The target was a bacterial addiction module toxin of the HicA family: MTQLPLLSGREIIKTLARAGYYEVRQRGSHIRLRHKTRRPVTVPNYPTVSRGLLSKILRETEITVAEFADLL

The starting antibody Fv, numbered sequentially along VH and along VL, was: VH: QVQLVQSGAEVKKPGASVKVSCKASGYNFSNSVINWMRQAPGQGLEWMGWINSPFSSATYADKFQGRVTFTLDTSISTAYMELSRLRSDDTAVYYCARLFTPGDARAFDYWGQGTLVTVSS VL: DVVMTQSPLSLPVTLGQPASISCRSSQSLVYKELGTRLHWYLQKPGQSPQLLIYLVSNRFSGVPDRFSGSGSGTDFTLKISRVEAEDVGVYYCMQAMYLPPTFGQGTKLEIK

All structures and outcomes reflect a computational view of the interface, and none was measured in the laboratory.

The first step combined VH asparagine 52 to alanine with VL methionine 97 to leucine, and the prediction was, in a word, worse. Asn52 had rested against target Tyr46 and hydrogen-bonded to the backbone of target Thr48, whereas alanine made no stable contact. Leu97 kept methionine's packing on target Pro5 and its backbone bond to target Leu6. The VH swap therefore seemed the likelier cause, although the two were not separated. The starting design remained the template, the running best on which each step was built.

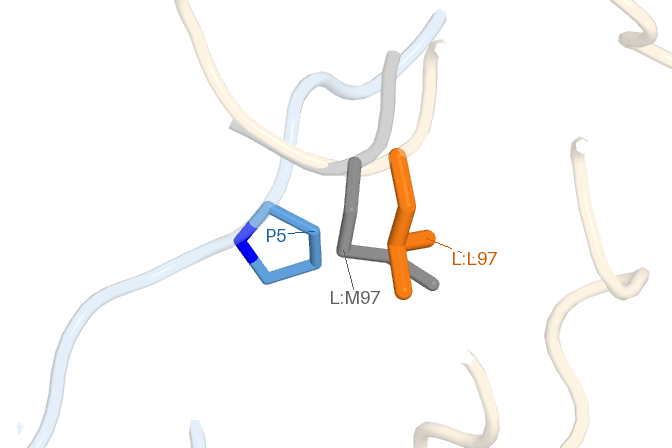
VL methionine 97 to leucine beside target Pro5, with the old side chain in gray, the new one in orange and the target in blue. These views use one predicted model apiece and draw its polar contacts as dashes; the discussion ignores those that don't recur across predictions.

VH arginine 106 to methionine appeared to improve predicted binding greatly. Arginine had formed a salt bridge with target Glu11 and hydrogen bonds to the backbone of target Leu6 and Pro47. Methionine gave these up but extended the packing from target Leu6 and Leu7 to Ser8 and Thr48. Nearby, VH Thr101 met target Pro47, and VH Asp104 gained a hydrogen bond to target Ser8 and a salt bridge to target Arg10, while a few VL contacts lapsed. A flexible, uncharged side chain probably fitted this site better and let the loop settle. This variant became the template.

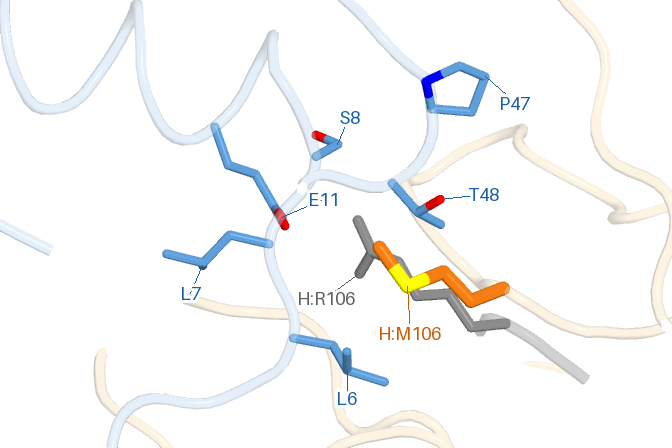
VH arginine 106 to methionine among target Leu6, Leu7, Ser8, Glu11, Pro47 and Thr48.

The swap of VH tryptophan 50 to asparagine compromised computed affinity. The indole had lain against target Leu6 and Thr48, but the small amide only grazed Thr48. Loss of that broad nonpolar surface was the probable cost, and Trp50 was retained.

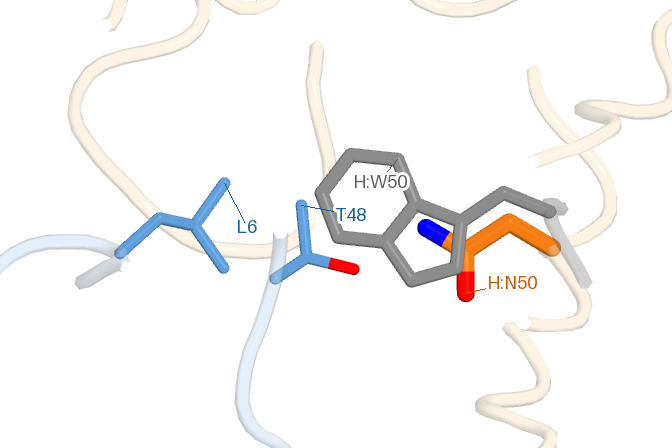
VH tryptophan 50 to asparagine beside target Leu6 and Thr48.

For VL leucine 99 to valine, the modelled verdict on binding was neutral. Both side chains leaned on target Leu6, suggesting that a shorter aliphatic group sufficed here. The template was unchanged.

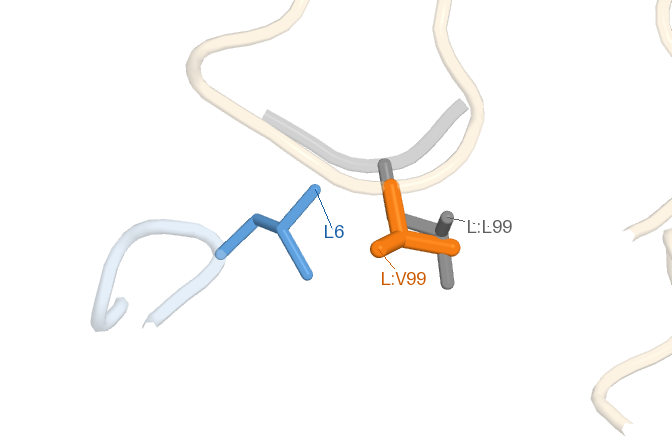
VL leucine 99 to valine beside target Leu6.

VH phenylalanine 55 to aspartate, together with VL glutamate 33 to asparagine, gave a prediction best summed up as better. Asp55 lay against target Tyr46 as phenylalanine had, and VH Pro54 replaced VH Asn52 in contact with that ring. VL Glu33 had had no consistent partner, whereas Asn33 packed against the target's terminal Leu72 and hydrogen-bonded to its backbone. Removing a negative charge near the end of the target chain may have allowed this approach, but neither swap could be credited alone. Both were carried forward.

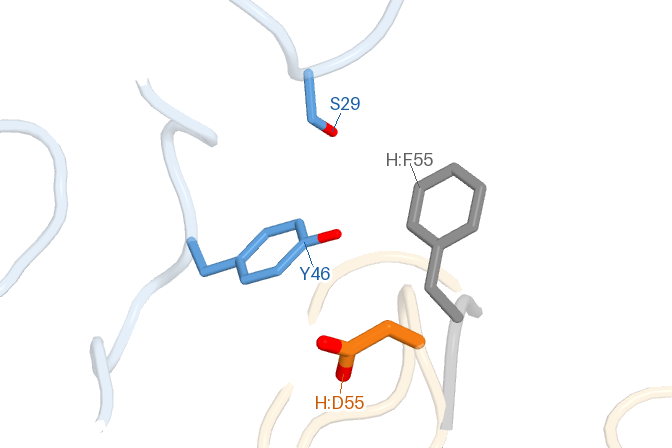
VH phenylalanine 55 to aspartate with target Ser29 and Tyr46.

Pairing VH aspartate 104 to asparagine with VL tyrosine 31 to phenylalanine appeared to impair binding in the model. Asn104 traded the bond to target Ser8 and the salt bridge to target Arg10 for a hydrogen bond to target Glu11. Phe31 still met target Pro5 and Leu72 and also reached Ala69, but VL Asn33 lost its hold on Leu72. Either set of losses could have mattered, and neither swap was kept.

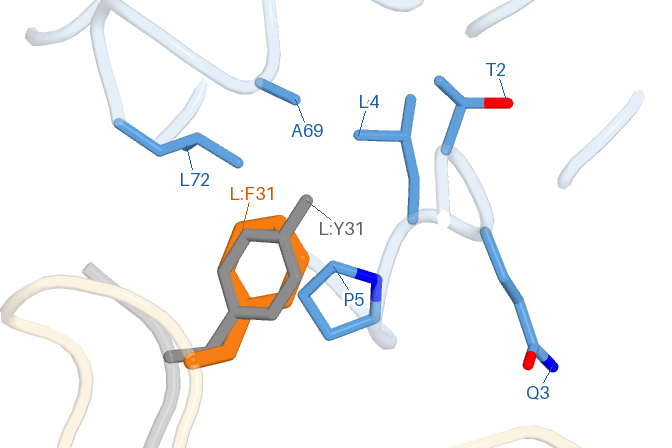
VL tyrosine 31 to phenylalanine with target residues including Pro5, Ala69 and Leu72.

The double swap of VH asparagine 52 to leucine and VH aspartate 104 to glycine left predicted affinity about the same. Leu52 exchanged hydrogen bonds with target Thr48 for packing on target Tyr46. Gly104 gave up the links to target Ser8 and Arg10, but also removed a negative charge beside target Glu11. Gains and losses may have cancelled, within either position or between them. The template stood.

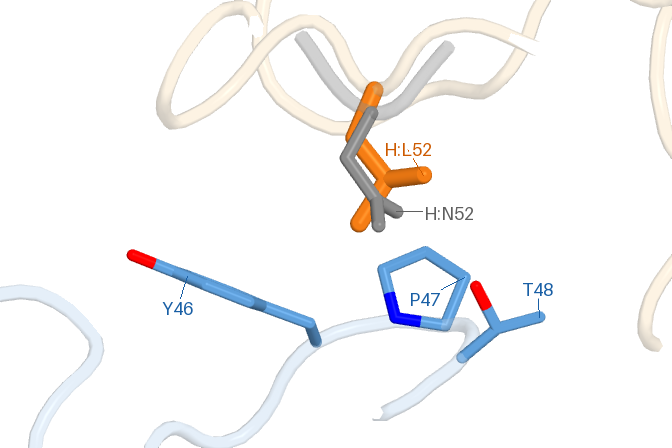
VH asparagine 52 to leucine beside target Tyr46, Pro47 and Thr48.

On VH glycine 103 to aspartate, the computed verdict was neutral. Although target Arg10 offered an opposite charge, aspartate merely brushed it, as glycine had, and formed no salt bridge. Gly103 stayed.

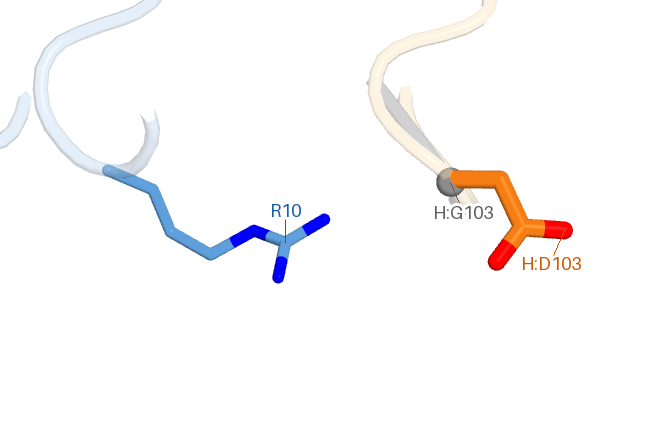
VH glycine 103 to aspartate near target Arg10.

With VH aspartate 104 to threonine, the prediction was, in short, far worse. Threonine hydrogen-bonded to target Glu11 but lost the interactions with target Ser8 and Arg10, as asparagine had. Because the glycine variant had lost them without a net penalty, these contacts did not fully explain the drop. A branched side chain may have strained the loop where glycine could adapt, or Leu52 may have compensated in that earlier step. Asp104 was retained.

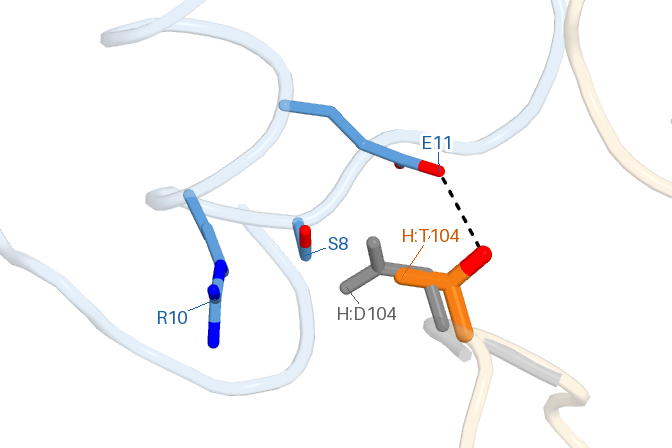
VH aspartate 104 to threonine with target Ser8, Arg10 and Glu11.

VH valine 33 to isoleucine appeared to have little effect on modelled binding. The longer side chain kept its contact with target Pro47 and reached Thr48, while VH Asn52 lost its hydrogen bonds to that threonine. The exchange was apparently even, and the swap was not adopted.

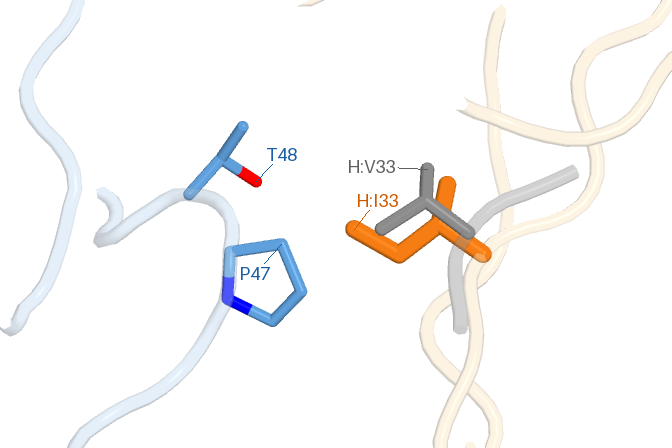
VH valine 33 to isoleucine beside target Pro47 and Thr48.

The swap of VH proline 54 to glutamine boosted predicted affinity. Both residues sat against target Tyr46, and VH Asn52 lost its hydrogen bonds to target Thr48, so the contacts offered no clear reason. Release of proline's backbone constraint was one possibility. Gln54 entered the template.

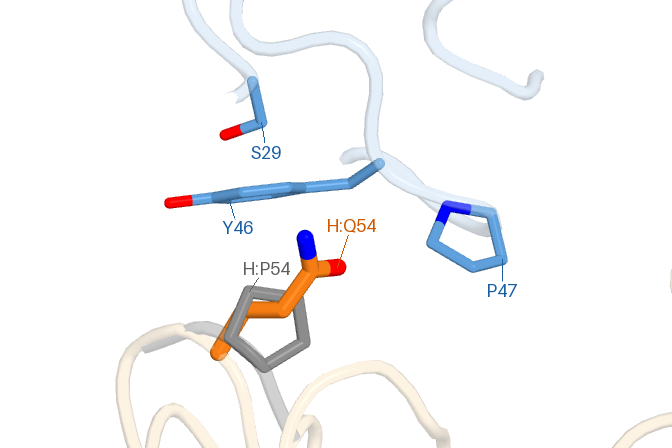
VH proline 54 to glutamine with target Ser29, Tyr46 and Pro47.

For VL alanine 96 to serine, the verdict on predicted binding was neutral. Each residue made only glancing contact with target Leu6, and the hydroxyl found no partner on the target. Neighbouring VL Met97 regained contact with target Pro5 without evident benefit, and Ala96 stayed.

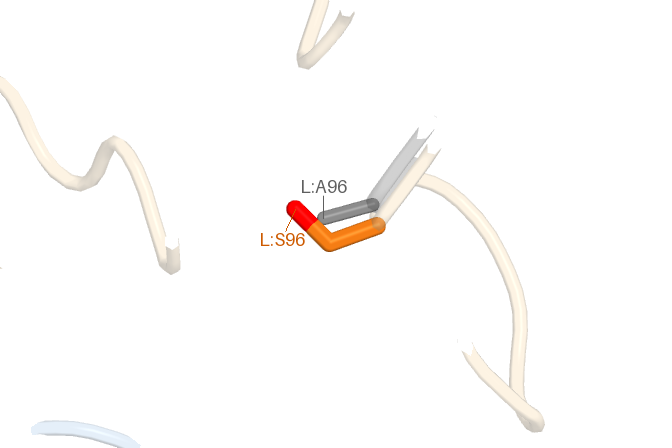
VL alanine 96 to serine, with no target residue close enough to be drawn.

VL tyrosine 31 to threonine, made alongside VL tyrosine 98 to phenylalanine, could be summed up as neutral in the model. Phe98 covered target Gln3, Leu4 and Pro5 just as tyrosine had, suggesting that the ring did the work. Thr31 lost target Pro5 and scarcely reached Leu72, but its neighbours rearranged. VL Lys32 bonded to the backbone of target Asp70 and Leu72, and VL Asn33 met target Arg18, each giving up an earlier interaction with Leu72. These shifts may have offset the missing ring. Neither swap was carried forward.

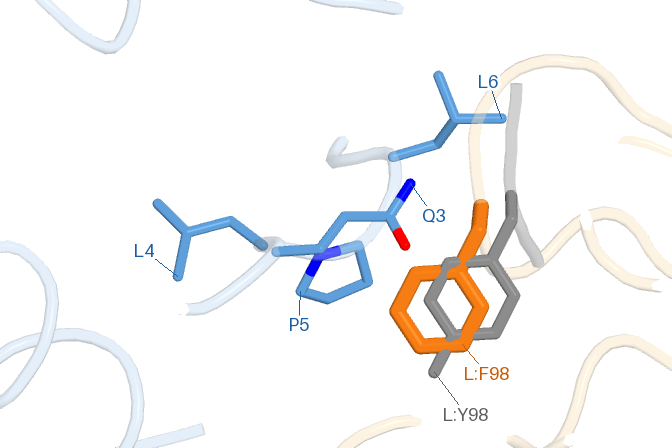
VL tyrosine 98 to phenylalanine along target Gln3, Leu4, Pro5 and Leu6.

VH methionine 106 to phenylalanine appeared to weaken computed binding. The ring touched the same target residues, Leu6, Leu7, Ser8 and Thr48, so no lost contact accounted for the result. A bulky, rigid group perhaps fitted less well than a flexible chain. The template kept methionine.

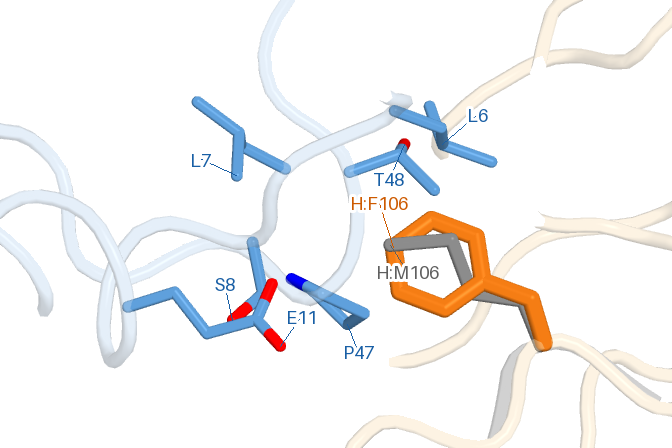
VH methionine 106 to phenylalanine among target Leu6, Leu7, Ser8, Glu11, Pro47 and Thr48.

The swap of VH methionine 106 to asparagine reduced expected affinity. Packing across target Leu6, Leu7, Ser8 and Thr48 gave way to marginal contact with Leu6, Pro47 and Thr48. Asparagine was probably too short and polar to fill the site, and it was not adopted.

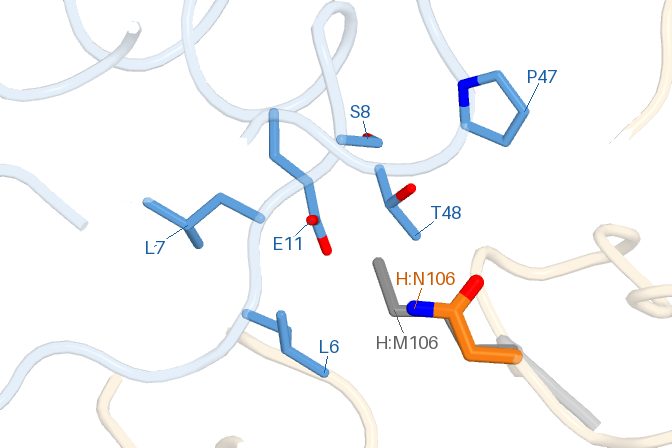
VH methionine 106 to asparagine among target Leu6, Leu7, Ser8, Glu11, Pro47 and Thr48.

On VL leucine 34 to glutamate, the modelled verdict was strongly unfavorable. Leucine had nestled against target Pro5, Leu7 and Glu11. Glutamate lost the two nonpolar partners and placed its charge beside Glu11, while VL Asn33 loosened from target Leu72. Repulsion and lost hydrophobic packing probably acted together, and Leu34 was retained.

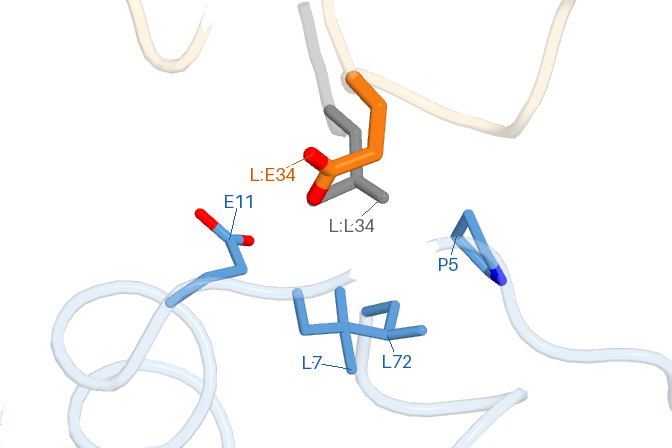
VL leucine 34 to glutamate with target Pro5, Leu7, Glu11 and Leu72.

The best design of the series carried VH Gln54, Asp55 and Met106 together with VL Asn33. It ranked far above the starting design, and its interface was predicted with confidence.

Its sequences were: VH: QVQLVQSGAEVKKPGASVKVSCKASGYNFSNSVINWMRQAPGQGLEWMGWINSQDSSATYADKFQGRVTFTLDTSISTAYMELSRLRSDDTAVYYCARLFTPGDAMAFDYWGQGTLVTVSS VL: DVVMTQSPLSLPVTLGQPASISCRSSQSLVYKNLGTRLHWYLQKPGQSPQLLIYLVSNRFSGVPDRFSGSGSGTDFTLKISRVEAEDVGVYYCMQAMYLPPTFGQGTKLEIK

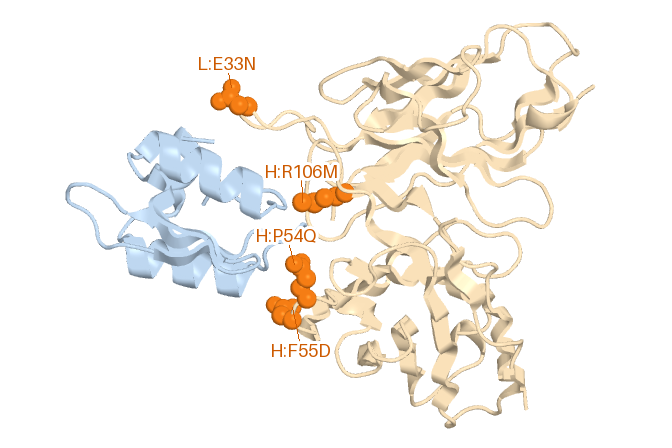
The whole final complex, with the target in pale blue, the binder in pale orange and the side chains that differ from the start as orange spheres.

Overall, the predictions favored nonpolar cover for target Gln3 to Leu7 and the adjoining Thr48. This meant a long, flexible, uncharged side chain at VH 106, a large aromatic at VH 50 and a hydrophobic residue at VL 34. Either ring tested served at VL 98, and either aliphatic residue at VL 99. Polar contacts framed this patch: VH Asp104 engaged target Ser8 and Arg10, VL Arg37 paired with target Glu11, and VL Arg37 and Met97 held the backbone of target Leu6. At the edges, the predictions favored glutamine over proline at VH 54 beside target Tyr46 and, as a pair, VH Asp55 at Tyr46 with VL Asn33 at target Leu72. They disfavored an acid at VL 34 next to target Glu11, threonine at VH 104, a small polar residue at VH 50, and arginine, phenylalanine or asparagine in place of VH Met106.